How does an antibody grip a surface where greasy side chains on β-strands lie beside loops rich in glycine and proline? Nonpolar groups need cover from water, while exposed backbone needs hydrogen-bond partners. That is the problem posed by this site on a spore coat U domain-containing protein from Geminicoccus. All the structures and outcomes here are computational predictions, not measurements.

The target: MNWPWPIMLGVAVLLAGGGPARAGCGVQIAALSFGVIDTARTNQATGKVTIRCDEPQTVQVGLSAGGGGVERRLAGPGRDVIPYFVFAAPGGMLPWGDGAVIGPPVAATLDGSAAVDLPAYGVIPPVPGTQPGTYADSLLVTIIF

The starting antibody Fv: VH: EVQLVESGGGLVQPGGSLRLSCAASGFTFTDYNIHWVRQAPGKGLEWVGLIILYDGETIYDPKFQDRATISADNSKNTAYLQMNSLRAEDTAVYYCARGKFGRVLYWGQGTLVTVSS VL: DIQMTQSPSSLSASVGDRVTITCRASRDISIFLNWYQQKPGKAPKVLIYYAKSLEEGVPSRFSGSGSGTDYTLTISSLQPEDFATYYCLQLGSPPPTFGQGTKVEIK

The two are predicted to dock like this:
């Protein structure tokens, strides 16, 4: 049967704020969750990194490459993988990274009291033939002073 | 239905200026970026620049940086390309195209600019 | 700026042939590569984005592959309507740059 029934995939990217807090800065994370995706189409989701610092400063905020190294991949059952991207702006050109293998970090300017929200825009390209299941990855958020 | 319609082409004298429009419909305008691409007769595609409609940031190919300006009027769902100091080699069909997240998938029909020597 | 070297510049092939077009970037573009088909007098039409993702409505005889600096568009069984010029566009490093194009002629 070649019916275009969407395959139910539970997909999540965890944005871990596991890096050490420094110089009176804290991080809060809203995970990037795609929910159930349509494997025949591009899927999008939004997450958020919130930063507060006690003193005025400009920092760089990096996202790690995750478990896939040179390409971000969601790990699923039986070693199945799904590629994905994370961008820092709605019309962004480059993936959000840490300046190593994946795109550049994102600057955040803090006034010493107010939080700064950095939205994360996730994209999963079409992945026809992907086995149903839960797919996930974890990204480390790094603040570079 | 996604549509991009370029206008403002025509005959221009060397040293003159032009202002092209890219009228967009069928999508949330500010969620995307607009690219300008040109093609001289019988030649390949050449990228000119873009505007990120979310915040108005522009990026140009360095060869056009000093004489091209890309702007937008979000209330009219329209992007613009202004070019000054036109030369014969600027004769081309000018396209606008919609992009997002490393994808440029929808193109207008193009508008011809002829720079007569 | 990233230089995109597209090859061949032109080719002739028969209906049913397998056609391969390559683009090589001067630096890693991390699969941010689109492929376009352009017929005379028409705007470019996207075939593939993210190096290998097929756009909706594009026939399955078109496929893309590659990573890093080397990318390939393949037409598995050339059809008469595939007579066109093909371009790659990299978006991995500003400014975006096109390959010079490949004209495919049917014998």
């Amino acid at each position: 049967m070649n019916w275009p029934w969407p395959i139910m995939l539970g997909v999540a990217v965890l944005l871990a704020g596991g890096g050490p807090a420094r110089a009176g800065c804290g991080v809060q994370i809203a995970a990037l969750s795609f929910g159930v995706i349509d494997t025949a189409r591009t899927n999008q989701a939004t997450g958020k990194v919130t930063i507060r610092c006690d003193e005025p400063q400009t920092v760089q905020v990096g996202l790690s490459a995750g478990g896939g190294g040179v390409e971000r991949r969601l790990a699923g059952p039986g070693r199945d993988v799904i590629p994905y991207f994370v961008f820092a702006a709605p019309g962004g050109m480059l993936p959000w990274g840490d300046g190593a293998v994946i795109g550049p970090p994102v600057a955040a300017t803090l006034d010493g009291s107010a939080a700064v929200d950095l939205p994360a825009y996730g994209v999963i390209p079409p992945v026809p033939g992907t086995q149903p299941g839960t797919y996930a990855d974890s990204l480390l958020v790094t603040i570079i002073f | 239905e996604v549509q991009l319609v370029e206008s403002g082409g025509g005959l221009v004298q060397p040293g003159g200026s032009l202002r092209l429009s890219c009228a967009a419909s069928g999508f949330t305008f500010t969620d995307y970026n607009i690219h300008w691409v040109r093609q001289a007769p019988g030649k390949g595609l050449e990228w000119v620049g873009l505007i990120i409609l979310y915040d108005g940031e522009t990026i140009y190919d360095p060869k056009f940086q000093d004489r091209a300006t890309i702007s937008a009027d979000n209330s009219k769902n329209t992007a613009y390309l202004q070019m000054n100091s036109l030369r014969a080699e600027d004769t081309a069909v000018y396209y606008c195209a919609r992009g997002k997240f490393g994808r440029v998938l929808y193109w207008g029909q193009g508008t011809l600019v002829t720079v007569s020597s | 700026d990233i230089q995109m070297t597209q090859s061949p510049s032109s080719l002739s092939a028969s209906v049913g042939d397998r056609v391969t077009i390559t683009c090589r970037a001067s630096r890693d573009i991390s699969i941010f590569l689109n492929w376009y088909q352009q017929k005379p007098g028409k705007a470019p039409k996207v075939l593939i984005y993210y190096a290998k993702s097929l756009e909706e409505g594009v026939p399955s005889r078109f496929s893309g592959s590659g990573s890093g600096t080397d990318y390939t568009l393949t037409i598995s069984s050339l059809q008469p309507e595939d007579f066109a010029t093909y371009y790659c566009l990299q978006l991995g490093s500003p400014p975006p740059t096109f390959g010079q194009g490949t004209k495919v002629e049917i014998k």

Numbering runs sequentially along each chain. Antibody residues carry VH or VL, and the others are the target's. Each variant is compared with the template, the best design so far, which begins as this Fv.

Does VH F101→G leave the predicted affinity intact? This CDR-H3 ring rests against the target's F87, P90, Y121 and V123, and its backbone hydrogen-bonds to that of G92. No, predicted affinity drops sharply. The variant has no reliable binding pose. Glycine removes the side chain and loosens the backbone, so the ring probably anchors the loop in this hydrophobic patch.

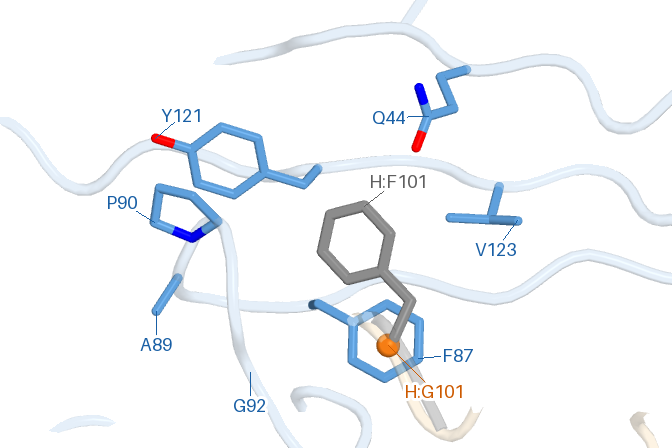
VH F101→G, with the variant laid onto the earlier pose, shows the old side chain in gray, the new residue in orange and target residues including F87, P90, Y121 and V123 in blue. Dashes in these pictures mark polar contacts in a single prediction; only those that persist from model to model count as bonds in the text.

True or false: VH F101→A + VL L91→A would boost predicted affinity? The first change takes away the same ring, and the second shortens a CDR-L3 leucine that only grazes the target's M93. False; it falls a long way. Again the pose is uncertain. A methyl group seems a poor substitute for the ring, though the leucine's share cannot be separated.

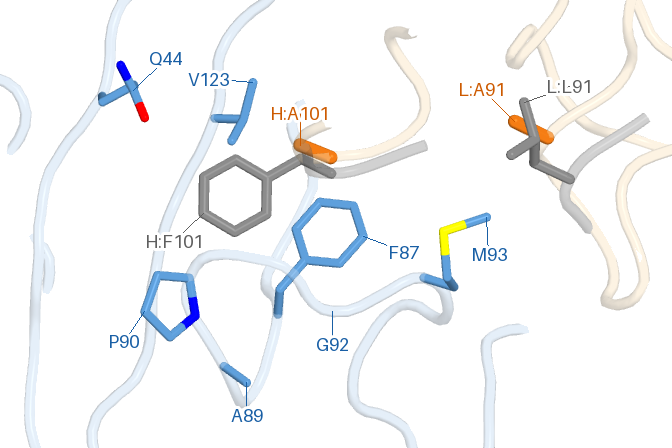
VH F101→A + VL L91→A, with target residues including F87, P90 and M93.

What does VH I52→S + VL Y50→W do to affinity in the model? The CDR-H2 isoleucine brushes the target's G91, while the CDR-L2 tyrosine lies on F85, V123 and P125. It raises it, and this variant becomes the template. VH S52 makes no lasting contact, but VL W50 keeps the tyrosine's partners and adds T42. Elsewhere, VH K100 meets G91, and VH F101 trades Y121 for G92. The broader indole plausibly covers more nonpolar surface, but neither change is tested alone.

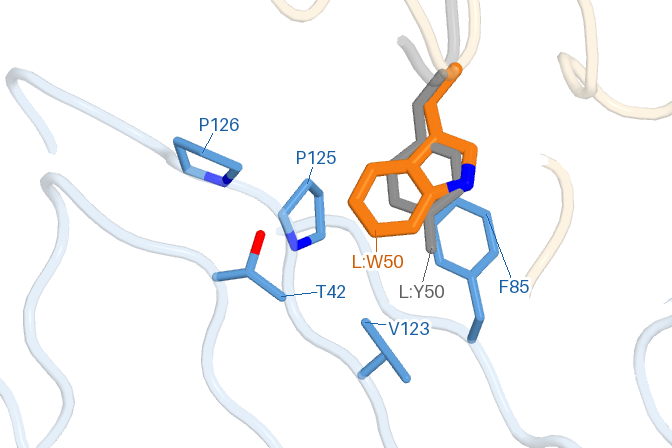
VL Y50→W, with the target's T42, F85, V123, P125 and P126.

Does VH F101→Y make the modelled association less stable? In the new template, the phenylalanine touches the target's F87, P90, G92 and V123. No, predicted stability is about the same, and the template stays. Tyrosine gives up P90 but retains the other partners and the backbone bond to G92. The shared aromatic ring apparently does the work, with the hydroxyl bringing no net benefit.

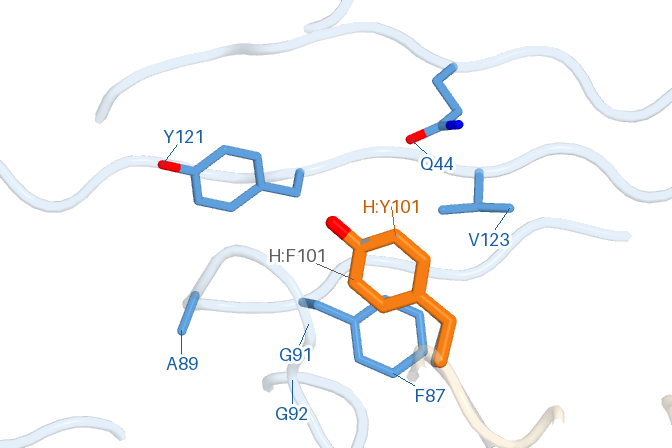
VH F101→Y, with target residues including F87, G92 and V123.

Is VH Y54→T predicted to be better, worse or a tie? This CDR-H2 tyrosine leans on the target's A89 and P90. Worse. Threonine still reaches P90 but loses A89. Aromatic faces stack well against proline, and a short, branched side chain probably covers too little of this loop.

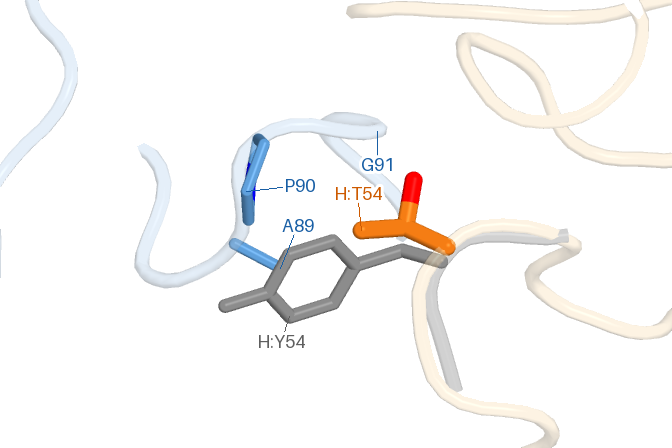
VH Y54→T, with the target's A89, P90 and G91.

Does computed affinity survive VH F101→T + VL I31→V? The phenylalanine sits among the target's F87, P90, G92 and V123, and the CDR-L1 isoleucine touches F85. No, it drops steeply. The model cannot place this antibody with confidence. Small, polar threonine is the likelier cause, given the glycine result, although trimming the isoleucine may contribute.

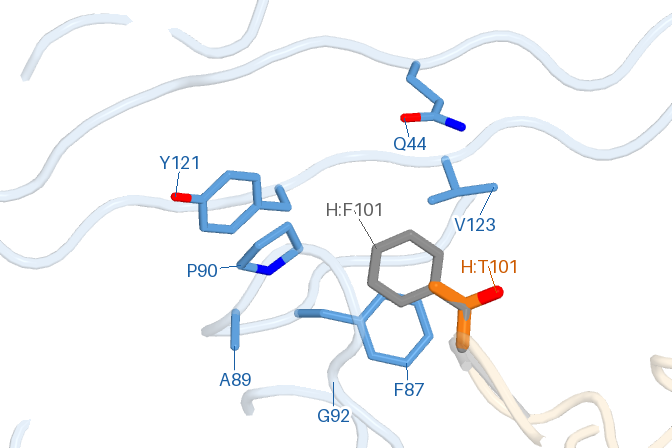
VH F101→T, with target residues including F87, P90 and V123.

Would VL F32→W boost predicted affinity, true or false? This CDR-L1 ring nestles against the target's F85, F87 and P95. False; the prediction is much weaker. Tryptophan keeps the same partners, while VH K100 loses its packing on G91 and VH F101 its packing on G92. The local contacts do not explain so large a loss. Perhaps the extra bulk nudges CDR-H3 out of position.

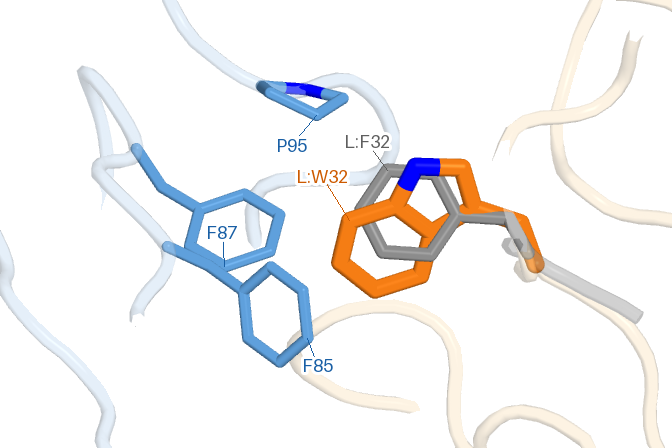
VL F32→W, with the target's F85, F87 and P95.

What does VH N33→W do to the expected affinity? The CDR-H1 asparagine hydrogen-bonds to the backbone of the target's G91. It lowers it greatly. No dependable pose emerges. A compact amide suits a close approach to backbone, whereas an indole probably both forfeits that bond and crowds the loop.

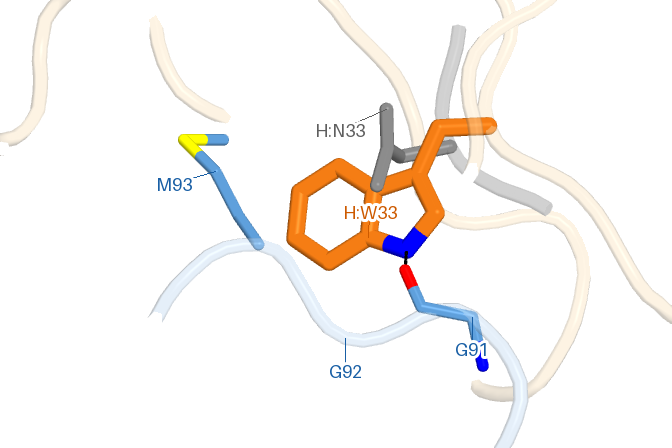
VH N33→W, with the target's G91, G92 and M93.

Is the modelled complex less stable with VH G102→S? This CDR-H3 glycine makes only glancing contact with the target's G92 and M93. Yes, it is predicted to be less stable. Serine gains a hydrogen bond to the backbone of M93, and VL L91 settles against that residue, but VH F101 shifts its packing from G92 to Y121. An added bond need not pay for itself: the loop may depend on glycine's small size or backbone freedom.

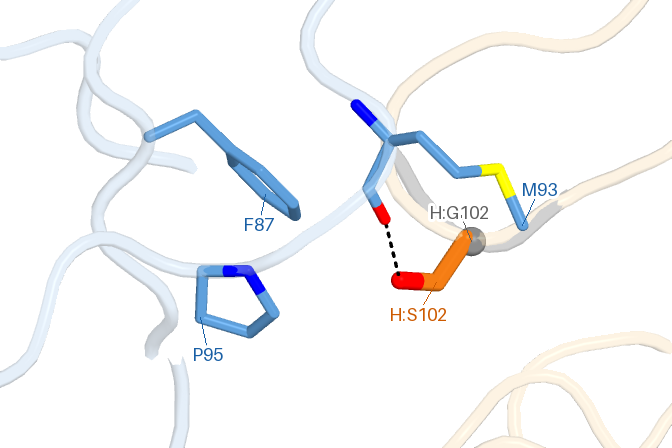
VH G102→S, with the target's F87, M93 and P95.

Which tag fits the prediction for VL Y49→L: better, worse or tie? In the template, this framework tyrosine just skims the target's T42 and P126. Worse, by a wide margin. Leucine holds no consistent contact, and the packing of VH K100 on G91 and VH F101 on G92 disappears. VH F101 picks up Y121, and VL L91 picks up M93. The tyrosine's faint contacts hardly account for the result, so it may support the neighbouring antibody loops.

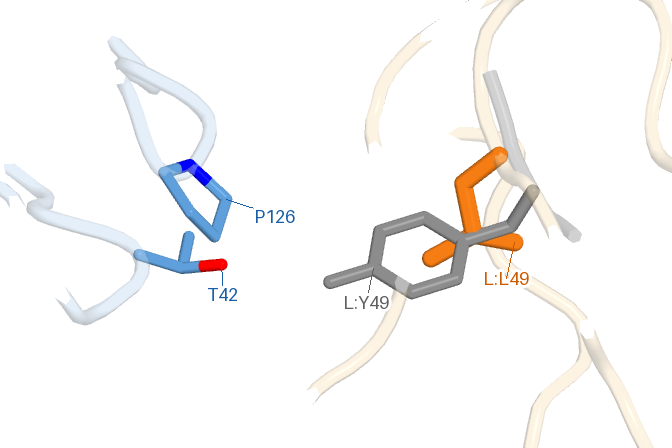
VL Y49→L, with the target's T42 and P126.

Does VH F101→L + VL Y49→T leave predicted affinity intact? Here the ring on the target's F87, P90, G92 and V123 is replaced along with the tyrosine at the edge of T42 and P126. No, it drops heavily. The pose is left unresolved. Leucine is hydrophobic but lacks a flat face, and threonine may remove support for the loops. Both positions have already proved sensitive, so either could be responsible.

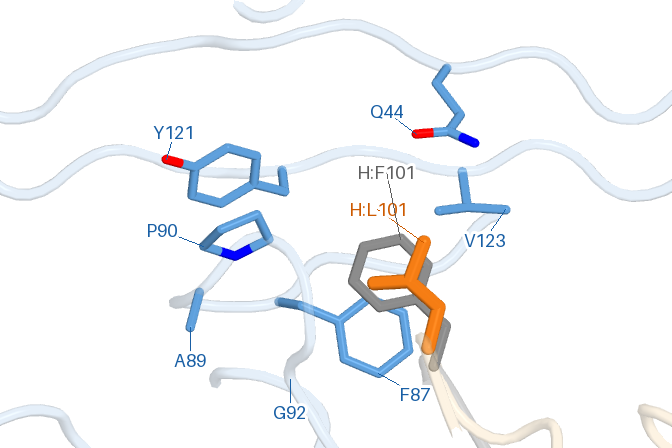
VH F101→L, with target residues including F87, P90 and V123.

True or false: VH S52→E would boost computed affinity? The serine has no regular partner on the target. True, it goes up, and this variant is the new template. Glutamate lies along the target's A89 and G91 and hydrogen-bonds to the backbone of G91, G92 and M93. Around it, VH K100 bonds to the backbone of P90, VH F101 adds a backbone bond to G91, and VH I59 reaches L94. A carboxylate is a good acceptor for exposed backbone NH groups, and glutamate evidently has the reach that serine lacks.

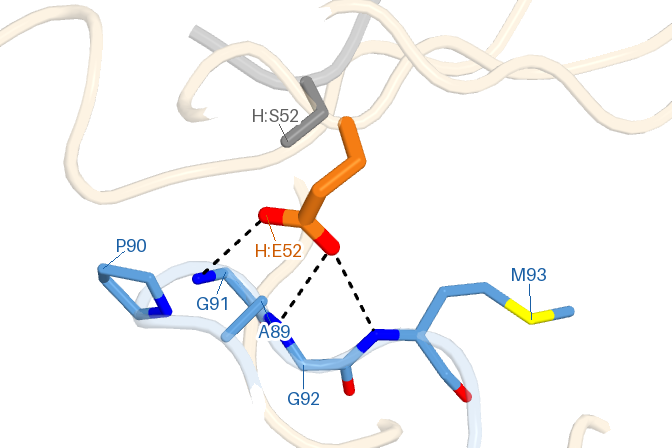
VH S52→E, with the target's loop from A89 to M93.

What does the model say VH K100→V + VH F101→M does to affinity? The lysine bonds to the target's P90 backbone and touches G91. The phenylalanine now contacts F87, P90, G91, G92, Y121 and V123, with backbone bonds to both glycines. It lowers it, by a lot. Valine scarcely reaches P90, and methionine keeps only F87, P90 and V123, without the backbone bonds. VH E52 also lets go of A89 and G91. The hydrogen-bond network seems to unravel, though the blame cannot be divided between the changes.

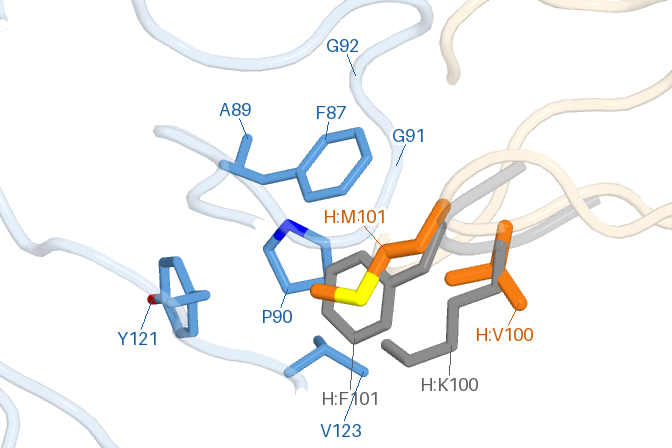
VH K100→V + VH F101→M, with target residues including F87, P90, G91 and G92.

Does VH L50→E + VL S30→N make the predicted association less stable? The CDR-H2 leucine rests on the target's M93, and the CDR-L1 serine lightly touches V70, E71 and F85. No, it is predicted to be more stable, and both changes enter the template. VH E50 still contacts M93, now joined by VH E52, while VL N30 meets E71 and VL D28 meets V70 and E71. VH F101 loses its backbone bond to G92, and VL P96 leaves M93. Wider coverage of the E71 loop may help, despite the like charges of VL D28 and E71, but neither change can take the credit alone.

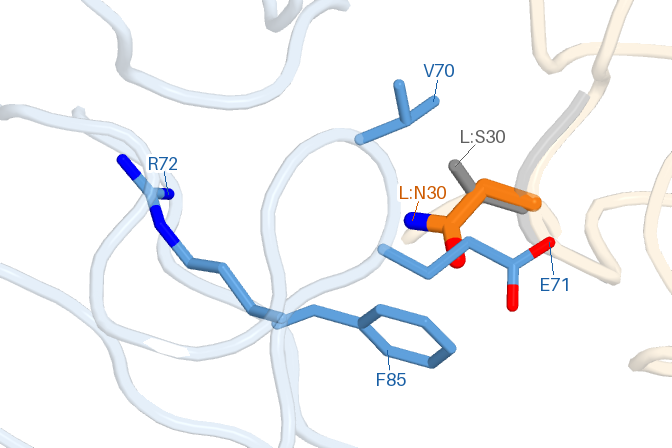
VL S30→N, with the target's V70, E71, R72 and F85.

That template is the best design overall, predicted to bind far better than the starting Fv and with a confidently modelled interface. Relative to the start, it carries VH L50→E + VH I52→E + VL S30→N + VL Y50→W.

Its sequence: VH: EVQLVESGGGLVQPGGSLRLSCAASGFTFTDYNIHWVRQAPGKGLEWVGEIELYDGETIYDPKFQDRATISADNSKNTAYLQMNSLRAEDTAVYYCARGKFGRVLYWGQGTLVTVSS VL: DIQMTQSPSSLSASVGDRVTITCRASRDINIFLNWYQQKPGKAPKVLIYWAKSLEEGVPSRFSGSGSGTDYTLTISSLQPEDFATYYCLQLGSPPPTFGQGTKVEIK

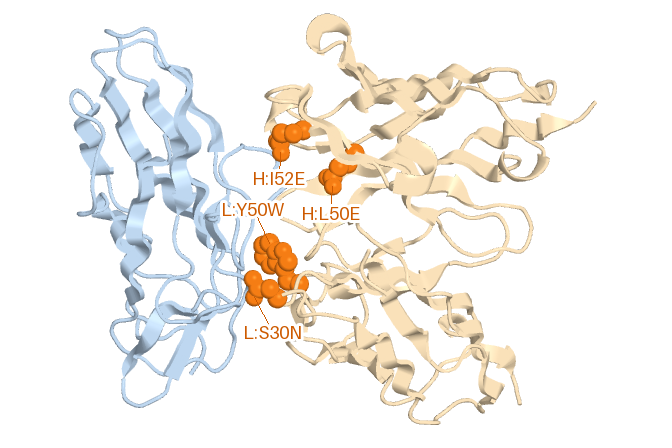
The whole final complex, with the target in pale blue, the antibody in pale orange and the side chains that differ from the start as orange spheres.

So what does this target want? On its hydrophobic patch, the predictions favor aromatic rings: phenylalanine or tyrosine at VH 101 against F87 and V123, and phenylalanine at VL 32 against F85, F87 and P95. Tryptophan at VL 50 fits beside F85, V123 and P125, though its gain comes in a pair of changes.

Along the target's loop from A89 to M93, they favor glutamate at VH 52 and asparagine at VH 33 for backbone hydrogen bonds, with tyrosine at VH 54 over P90. Lysine at VH 100, glutamate at VH 50 and asparagine at VL 30 belong to the best design, but are never varied alone.

The predictions argue against a non-aromatic residue at VH 101, tryptophan at VH 33 or VL 32, and giving up the glycine at VH 102 or the tyrosine at VL 49, however little those last two appear to touch the target.